Scientist: The target is a DUF3489 domain-containing protein from Flavobacteriaceae, possibly a single domain of it, and the design is a 73-residue minibinder.

Target sequence: MRPEKKKVELSEDEKLILSLLAAHNNSMEINILKSKTELSGKKWDTAMKGLAKQNLTCVIIDGDRKVVEVKN

Starting design: SNNYISEEEEKLAEEIIDFFIENLDKFKGEKFRGKPFGELVTSLILAMKKRDAKEFKKLLPELKKIYDEAKNQ

Structure prediction before any mutation:
Amino acid sequence: MRPEKKKVELSEDEKLILSLLAAHNNSMEINILKSKTELSGKKWDTAMKGLAKQNLTCVIIDGDRKVVEVKN
Amino acid sequence: SNNYISEEEEKLAEEIIDFFIENLDKFKGEKFRGKPFGELVTSLILAMKKRDAKEFKKLLPELKKIYDEAKNQ
């Protein structure tokens, strides 16, 4: 086992999502976030799955809202 | 003309973006001239994705200034 990877291997779409979250105190309602990325549904899904798989984001249910938060 | 994003400019932009991403906690809520730093980075990434050279060349010097200041602290 010799992982050479760093977090900098994030896709461009993943970096976009993280930078938007950082601009809003590491938290944003999911529909607002998606709209601000201007990503297609497929690119959005791929990027969100990648961030979740890397444990960089999570989705929190807050009443009838879904909020994306940066983990840690 | 200024309708072209050079390889050197793209490399610098990626360096700045990666620095920001590696230091998210440091830049959480930080502002530059009234705008959150994350908003400026977001705008740079969008300009690169759209190949909007005018917007890119407007943003890059501002982000470079923040980047240089942050590296010295």

How does the binder sit?

Colleague: Two of its helices lie against the target helix carrying K15, L16, L18 and S19. From the first, I17, F20, I21 and L24 make nonpolar contacts, while E14 and D18 pair with target K15. From the second, V41, T42, I45 and L46 rest on the target, and K49 and K50 form salt bridges with target D13 and E38. All structures and outcomes here are model predictions, so experiments might show different effects on binding.

Scientist: What does the substitution I21Q do to the binder?

Colleague: Predicted affinity decreases sharply. I21 lies against target K15 and L18, and with glutamine the model finds no reliable way to dock the binder. A polar amide probably suits that patch of hydrocarbon poorly.

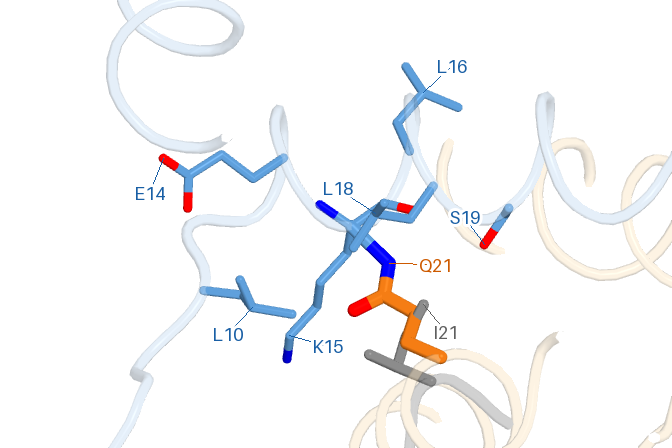
I21Q near target K15 and L18, with the old side chain in gray, the new one in orange and target residues in blue. Throughout, dashed lines are the polar contacts of just the one model drawn; only those that persist from model to model count as bonds in the text.

Scientist: And D25Q, further along the first helix?

Colleague: The predicted effect is positive. Aspartate only grazes target N26 and N72, whereas glutamine hydrogen-bonds to both and to the backbone of target V70. Its extra reach and ability to donate hydrogen bonds likely explain the gain, which comes even though binder K50 loses its salt bridge. This becomes the best design so far.

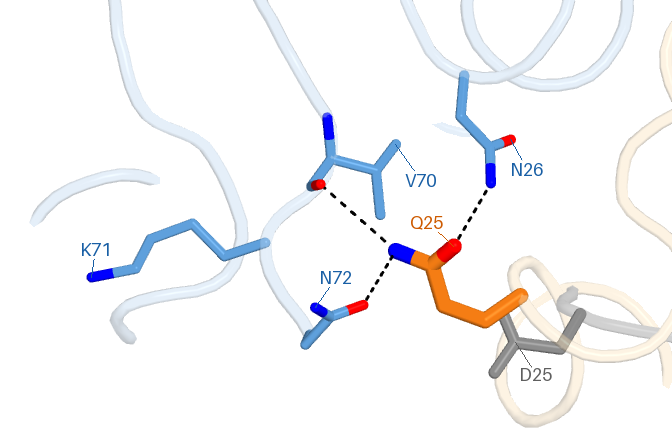
D25Q with target N26, V70, K71 and N72.

Scientist: What about I21F, L24F and V41L together?

Colleague: Predicted affinity is essentially unchanged. F21 reaches target L10 but leaves S19, F24 adds target A22 but loses a backbone hydrogen bond to N26, and L41 rests on target S19 as valine does. The larger nonpolar side chains seem to trade one contact for another, and they are not kept.

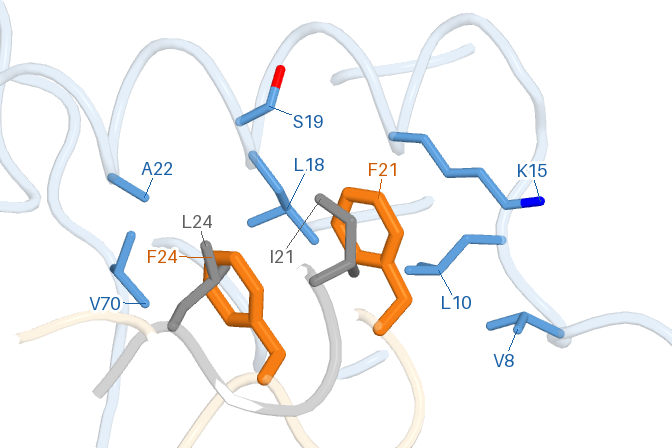
I21F and L24F among target L10, K15, L18, A22 and V70.

Scientist: How does a variant with D18L, F37M and E39M fare?

Colleague: The predicted effect is strongly negative. Leucine cannot keep D18's salt bridge with target K15, and M37 loses the phenylalanine's contact with target A22. Position 39 hardly meets the target either way. Either loss could be responsible.

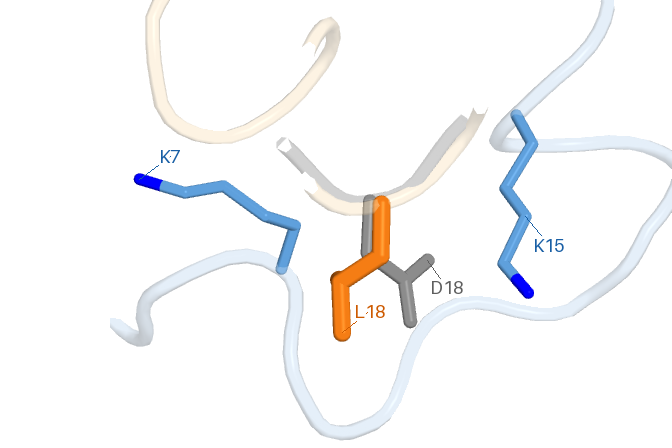
D18L beside target K7 and K15.

Scientist: Suppose we combine I21V, L46M and K49E.

Colleague: Predicted affinity decreases greatly, and the binder's placement becomes uncertain. The original residues cover target K15, L18 and L16, and K49 pairs with target D13. Putting a negative charge beside that aspartate is a plausible cause, though the three substitutions are not separated.

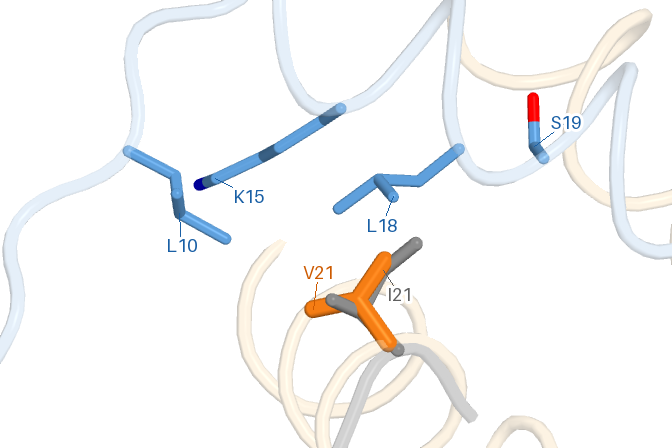
I21V with target L10, K15, L18 and S19.

Scientist: What happens with E22D, P36L and T42F?

Colleague: Predicted affinity increases. T42 hydrogen-bonds to target S19 and the nearby backbone, while phenylalanine gives up those bonds and spreads over target L16, S19, L20 and T37. D22 only brushes target K7, and L36 loses proline's contact with target A23. Covering the two leucines looks like the main benefit, but that is an inference from a combined change. All three join Q25 in the best design so far.

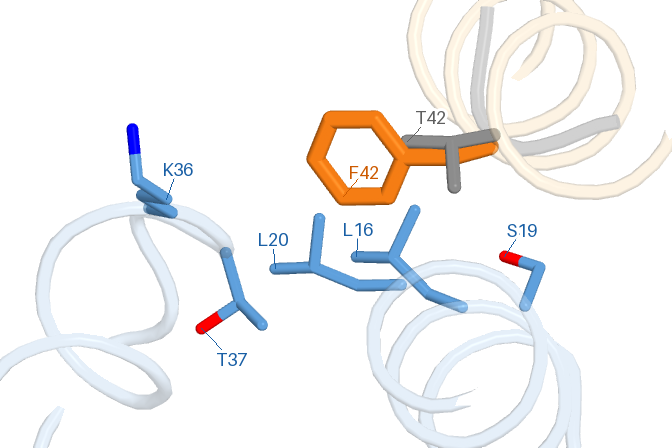
T42F against target L16, S19, L20 and T37.

Scientist: And K50P on that background?

Colleague: It has a large negative predicted effect. K50 pairs with target E38 in this design, and proline makes no lasting contact. Binder I45 and K49 also lose touch with target E12. Since the D25Q variant improves while losing the same E38 bridge, I suspect proline mainly does harm by distorting the helix.

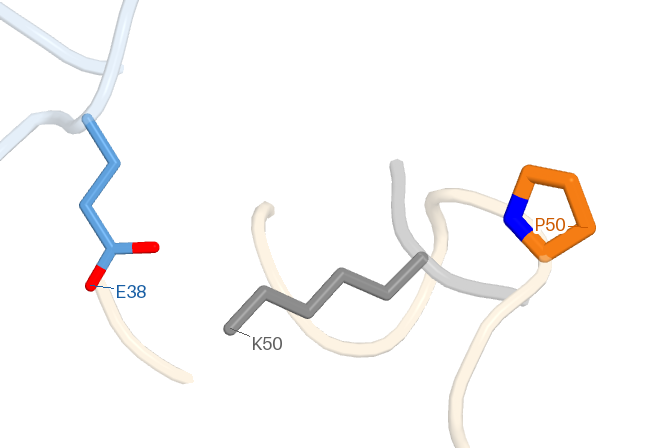
K50P near target E38.

Scientist: What if D22E restores the original glutamate?

Colleague: The predicted effect is neutral. Aspartate just skims target K7, and glutamate has no stable partner. That suggests the earlier gain comes from the substitutions at 36 or 42. D22 stays.

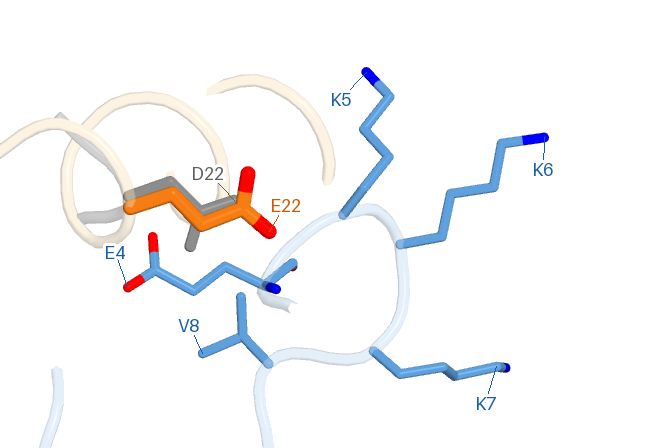
D22E beside the target segment from E4 to V8.

Scientist: How about F20Y, I21L and F42L?

Colleague: Predicted affinity decreases steeply, with no dependable binding pose. F20 normally rests on target S19 and A22, I21 on K15 and L18, and F42 on the patch around L16 and L20. Each swap looks conservative, but together they reshape much of the contact surface, and no one of them can be blamed.

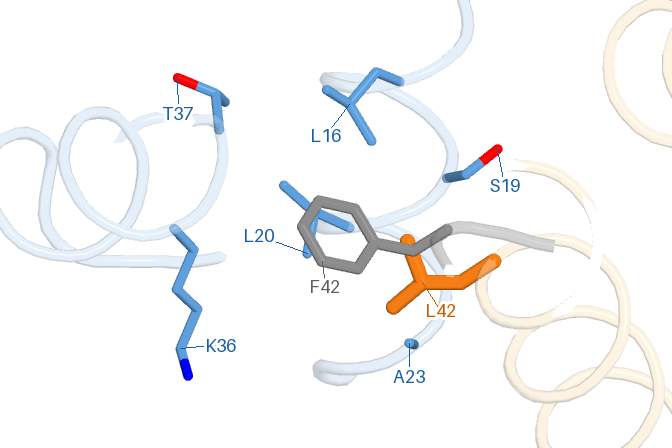
F42L with target L16, S19, L20 and T37.

Scientist: What do D22Y, G38N and V41Q give?

Colleague: A strongly negative predicted effect. Y22 gains a hydrogen bond to the backbone of target L10, N38 gains one to the backbone of target A22, and Q41 still touches target S19. However, binder I17 comes off target K15, and binder F20 off S19 and A22. The added bulk may pry the existing packing apart.

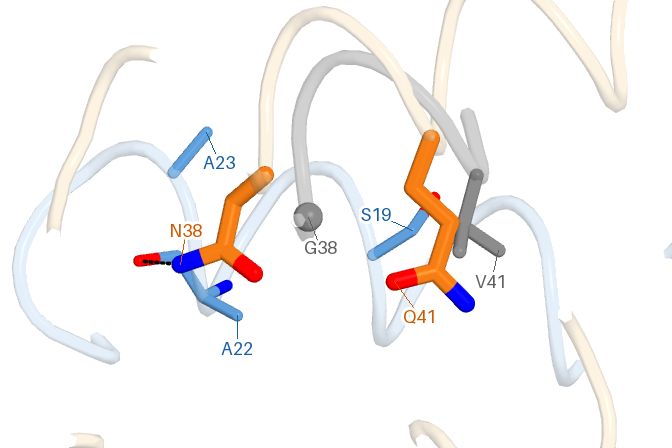
G38N and V41Q near target S19, A22 and A23.

Scientist: Take D18E, I21H and K49W.

Colleague: There is a large decrease in predicted affinity, and the model cannot settle on a complex. Tryptophan removes the charge with which K49 pairs with target E12 and D13. Histidine brings polarity to the patch where glutamine fares badly, and E18 lengthens the partner of target K15. Any of these may contribute.

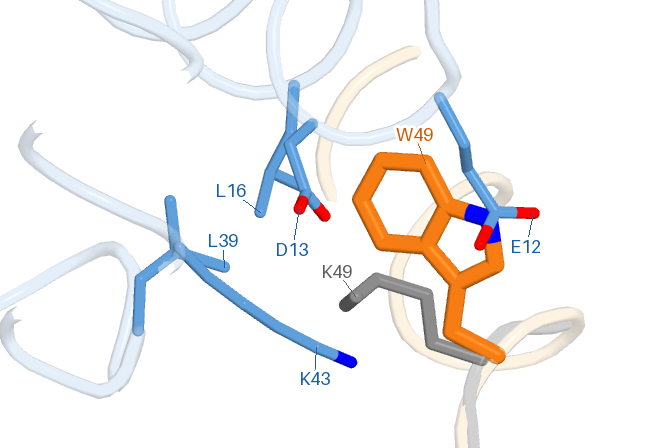
K49W near target E12, D13, L16 and K43, with the variant laid onto the earlier design's pose.

Scientist: And Q25D, G38D and F42V?

Colleague: Predicted affinity decreases markedly. Q25 here bonds to the backbone of target K71, and aspartate only grazes target N26 and N72. V42 retains target S19 and L20 but falls short of L16 and T37. D38 picks up target A23, which apparently cannot offset shortening two useful side chains.

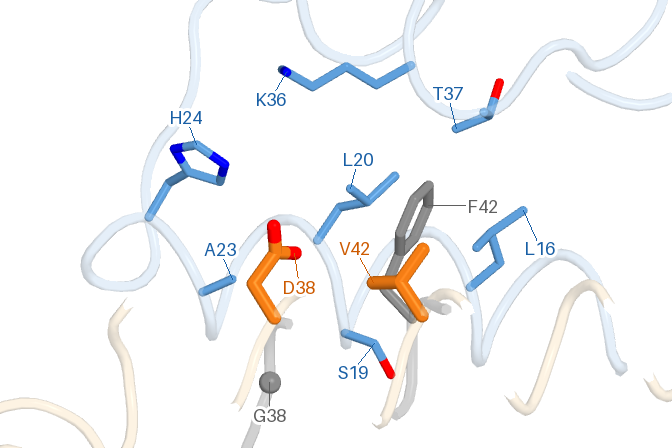
F42V and G38D with target L16, S19, L20, A23 and T37.

Scientist: What comes of I21V, K28L and I45W?

Colleague: The predicted effect is very negative, and no trustworthy pose emerges. Leucine cannot make K28's hydrogen bond to target N72. I45 fits among target E12, K15 and L16, where tryptophan may be too bulky. Valine's share of the result is unclear.

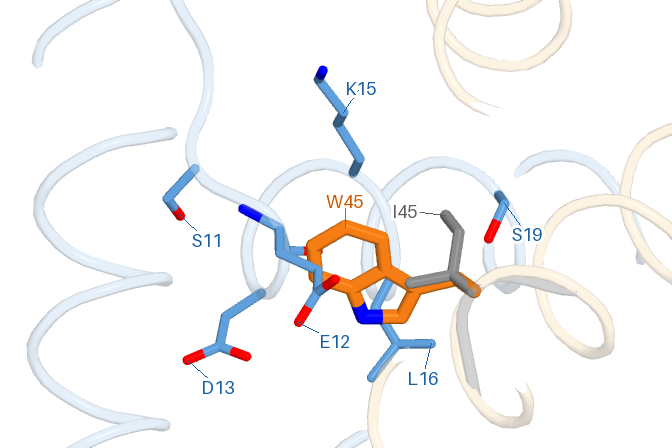
I45W near target E12, K15 and L16, with the variant laid onto the earlier design's pose.

Scientist: What does F42Q do alone?

Colleague: Predicted affinity decreases a great deal. Glutamine still touches target S19 and L20 but misses L16 and T37, and binder K49 loses its contact with target L16 and its bridge to E12. This isolates position 42 and supports the idea that a broad nonpolar face suits that patch.

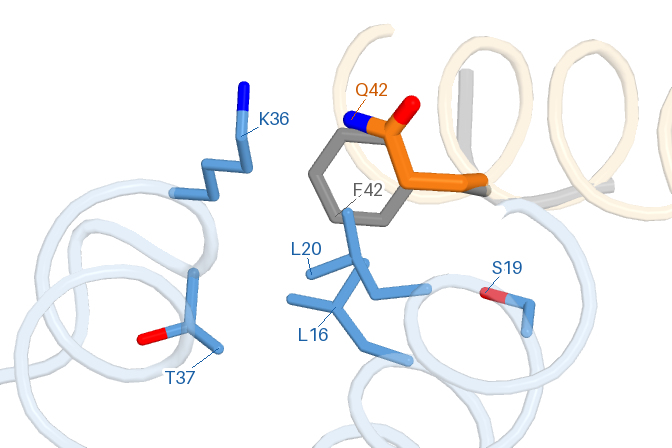
F42Q with target L16, S19, L20 and T37.

Scientist: And G34P with F42V and K49H?

Colleague: That variant has a large negative predicted effect. Valine again covers only target S19 and L20, and histidine loses the lysine's salt bridges to target E12 and D13. Position 34 goes from faint contact with target A22 to nothing steady. The weakened packing and charge pairing probably both matter.

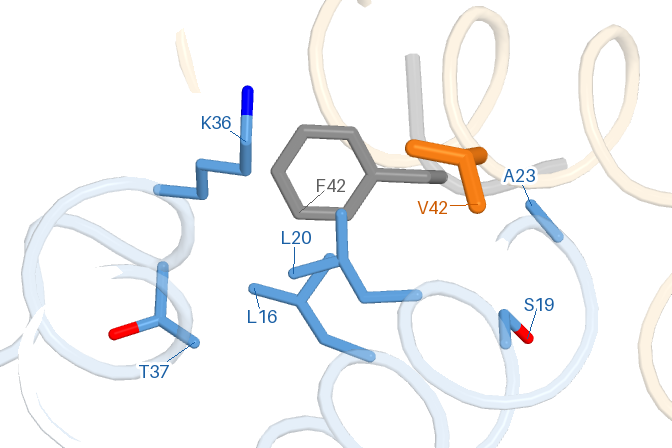
F42V near target L16, S19, L20 and T37.

Scientist: How do I21V, K35M and L46K fare?

Colleague: Predicted affinity increases. V21 keeps target K15 and exchanges L18 for L10. M35 lies against target A23 and N25, which lysine scarcely engages. L46 has little contact in the preceding design, whereas K46 forms a salt bridge with target E38, taking over from binder K50. Binder K28 also gains a hydrogen bond to the backbone of target V70. The credit cannot be divided, but valine is evidently acceptable at 21 in this setting. All three are carried into the best design so far.

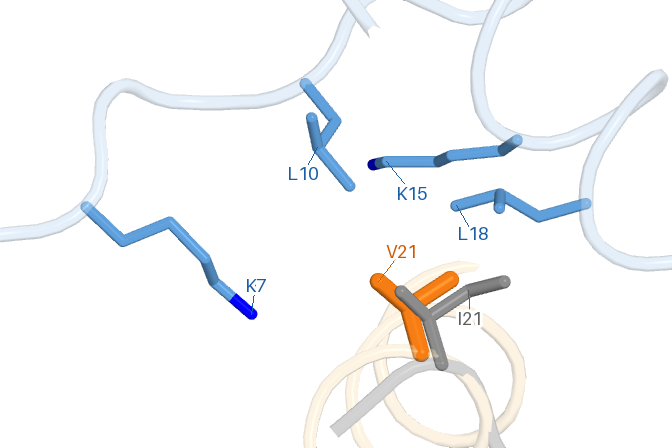
I21V with target K7, L10, K15 and L18.

Scientist: From there, what about V21E, K28L and M35V?

Colleague: The predicted effect is severely negative, leaving the docking unresolved. Glutamate puts a charge where V21 meets target L10 and the stem of K15. Leucine removes the amino group with which K28 bonds to target V70 and N72, and valine may be too short to replace M35 against target A23 and N25.

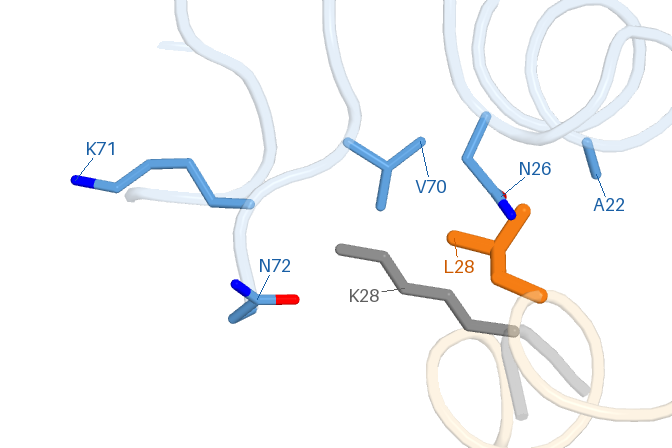
K28L near target N26, V70 and N72, with the variant laid onto the earlier design's pose.

Scientist: And I45Y by itself?

Colleague: Predicted affinity decreases drastically, and the model no longer places the binder with any certainty. The space among target E12, K15 and L16 seems to fit isoleucine but not a large ring, which agrees with the variant containing I45W.

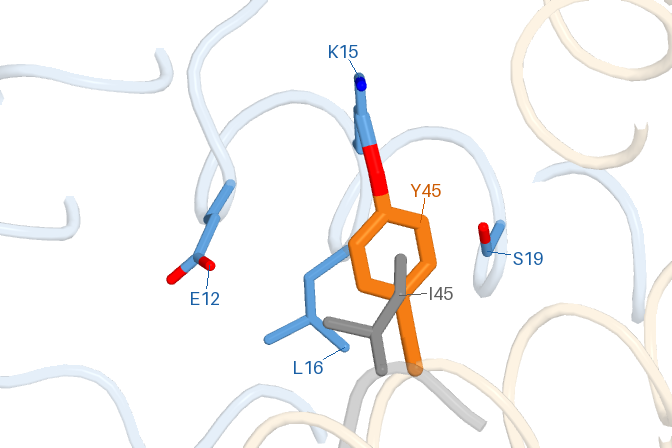
I45Y with target E12, K15, L16 and S19.

Scientist: What is the result of V21M, D22R and L24N?

Colleague: The predicted effect is negative. M21 adds target L18 to its contacts, but N24 loses leucine's hold on that same residue. D22 now has a salt bridge with target K7, which arginine cannot keep, and binder Q25 loses its contacts with target K71 and N72. Those losses seem to outweigh anything methionine adds.

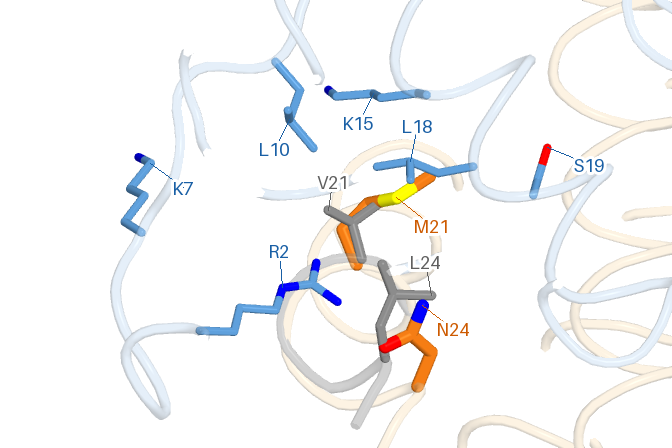
V21M and L24N near target K7, L10, K15 and L18.

Scientist: So which design is best overall?

Colleague: The one carrying I21V, E22D, D25Q, K35M, P36L, T42F and L46K. Its predicted affinity is far higher than the starting design's, and its interface is modelled with confidence.

Final design: SNNYISEEEEKLAEEIIDFFVDNLQKFKGEKFRGMLFGELVFSLIKAMKKRDAKEFKKLLPELKKIYDEAKNQ

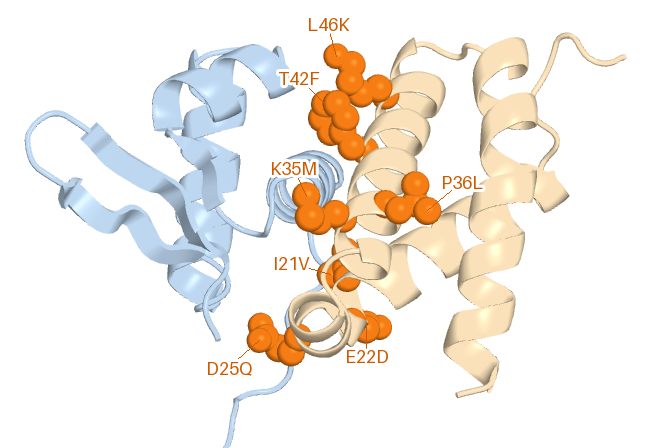
The whole final complex, with the target in pale blue, the binder in pale orange and the side chains that differ from the start as orange spheres.

Scientist: What does this target want from a binder?

Colleague: The predictions favor a nonpolar center fitted closely to the target helix. On the binder, that means a broad aromatic at 42 over target L16 and L20, a compact isoleucine at 45, and a nonpolar residue such as valine or isoleucine at 21. I17, F20, L24, M35 and V41 complete the packing.

Around that center, they favor long hydrogen-bonding side chains at 25 and 28 for the target's V70 to N72 stretch. Acidic binder residues at 18 and 22 face target K15 and K7, while lysines at 46 and 49 face target E38, E12 and D13. The evidence for these charge pairs comes mostly from combined substitutions, so it is less firm.

The predictions argue against polar residues at 21, a smaller or polar residue at 42, large rings at 45 and proline at 50. They also disfavor adding hydrogen bonds at the cost of the central packing.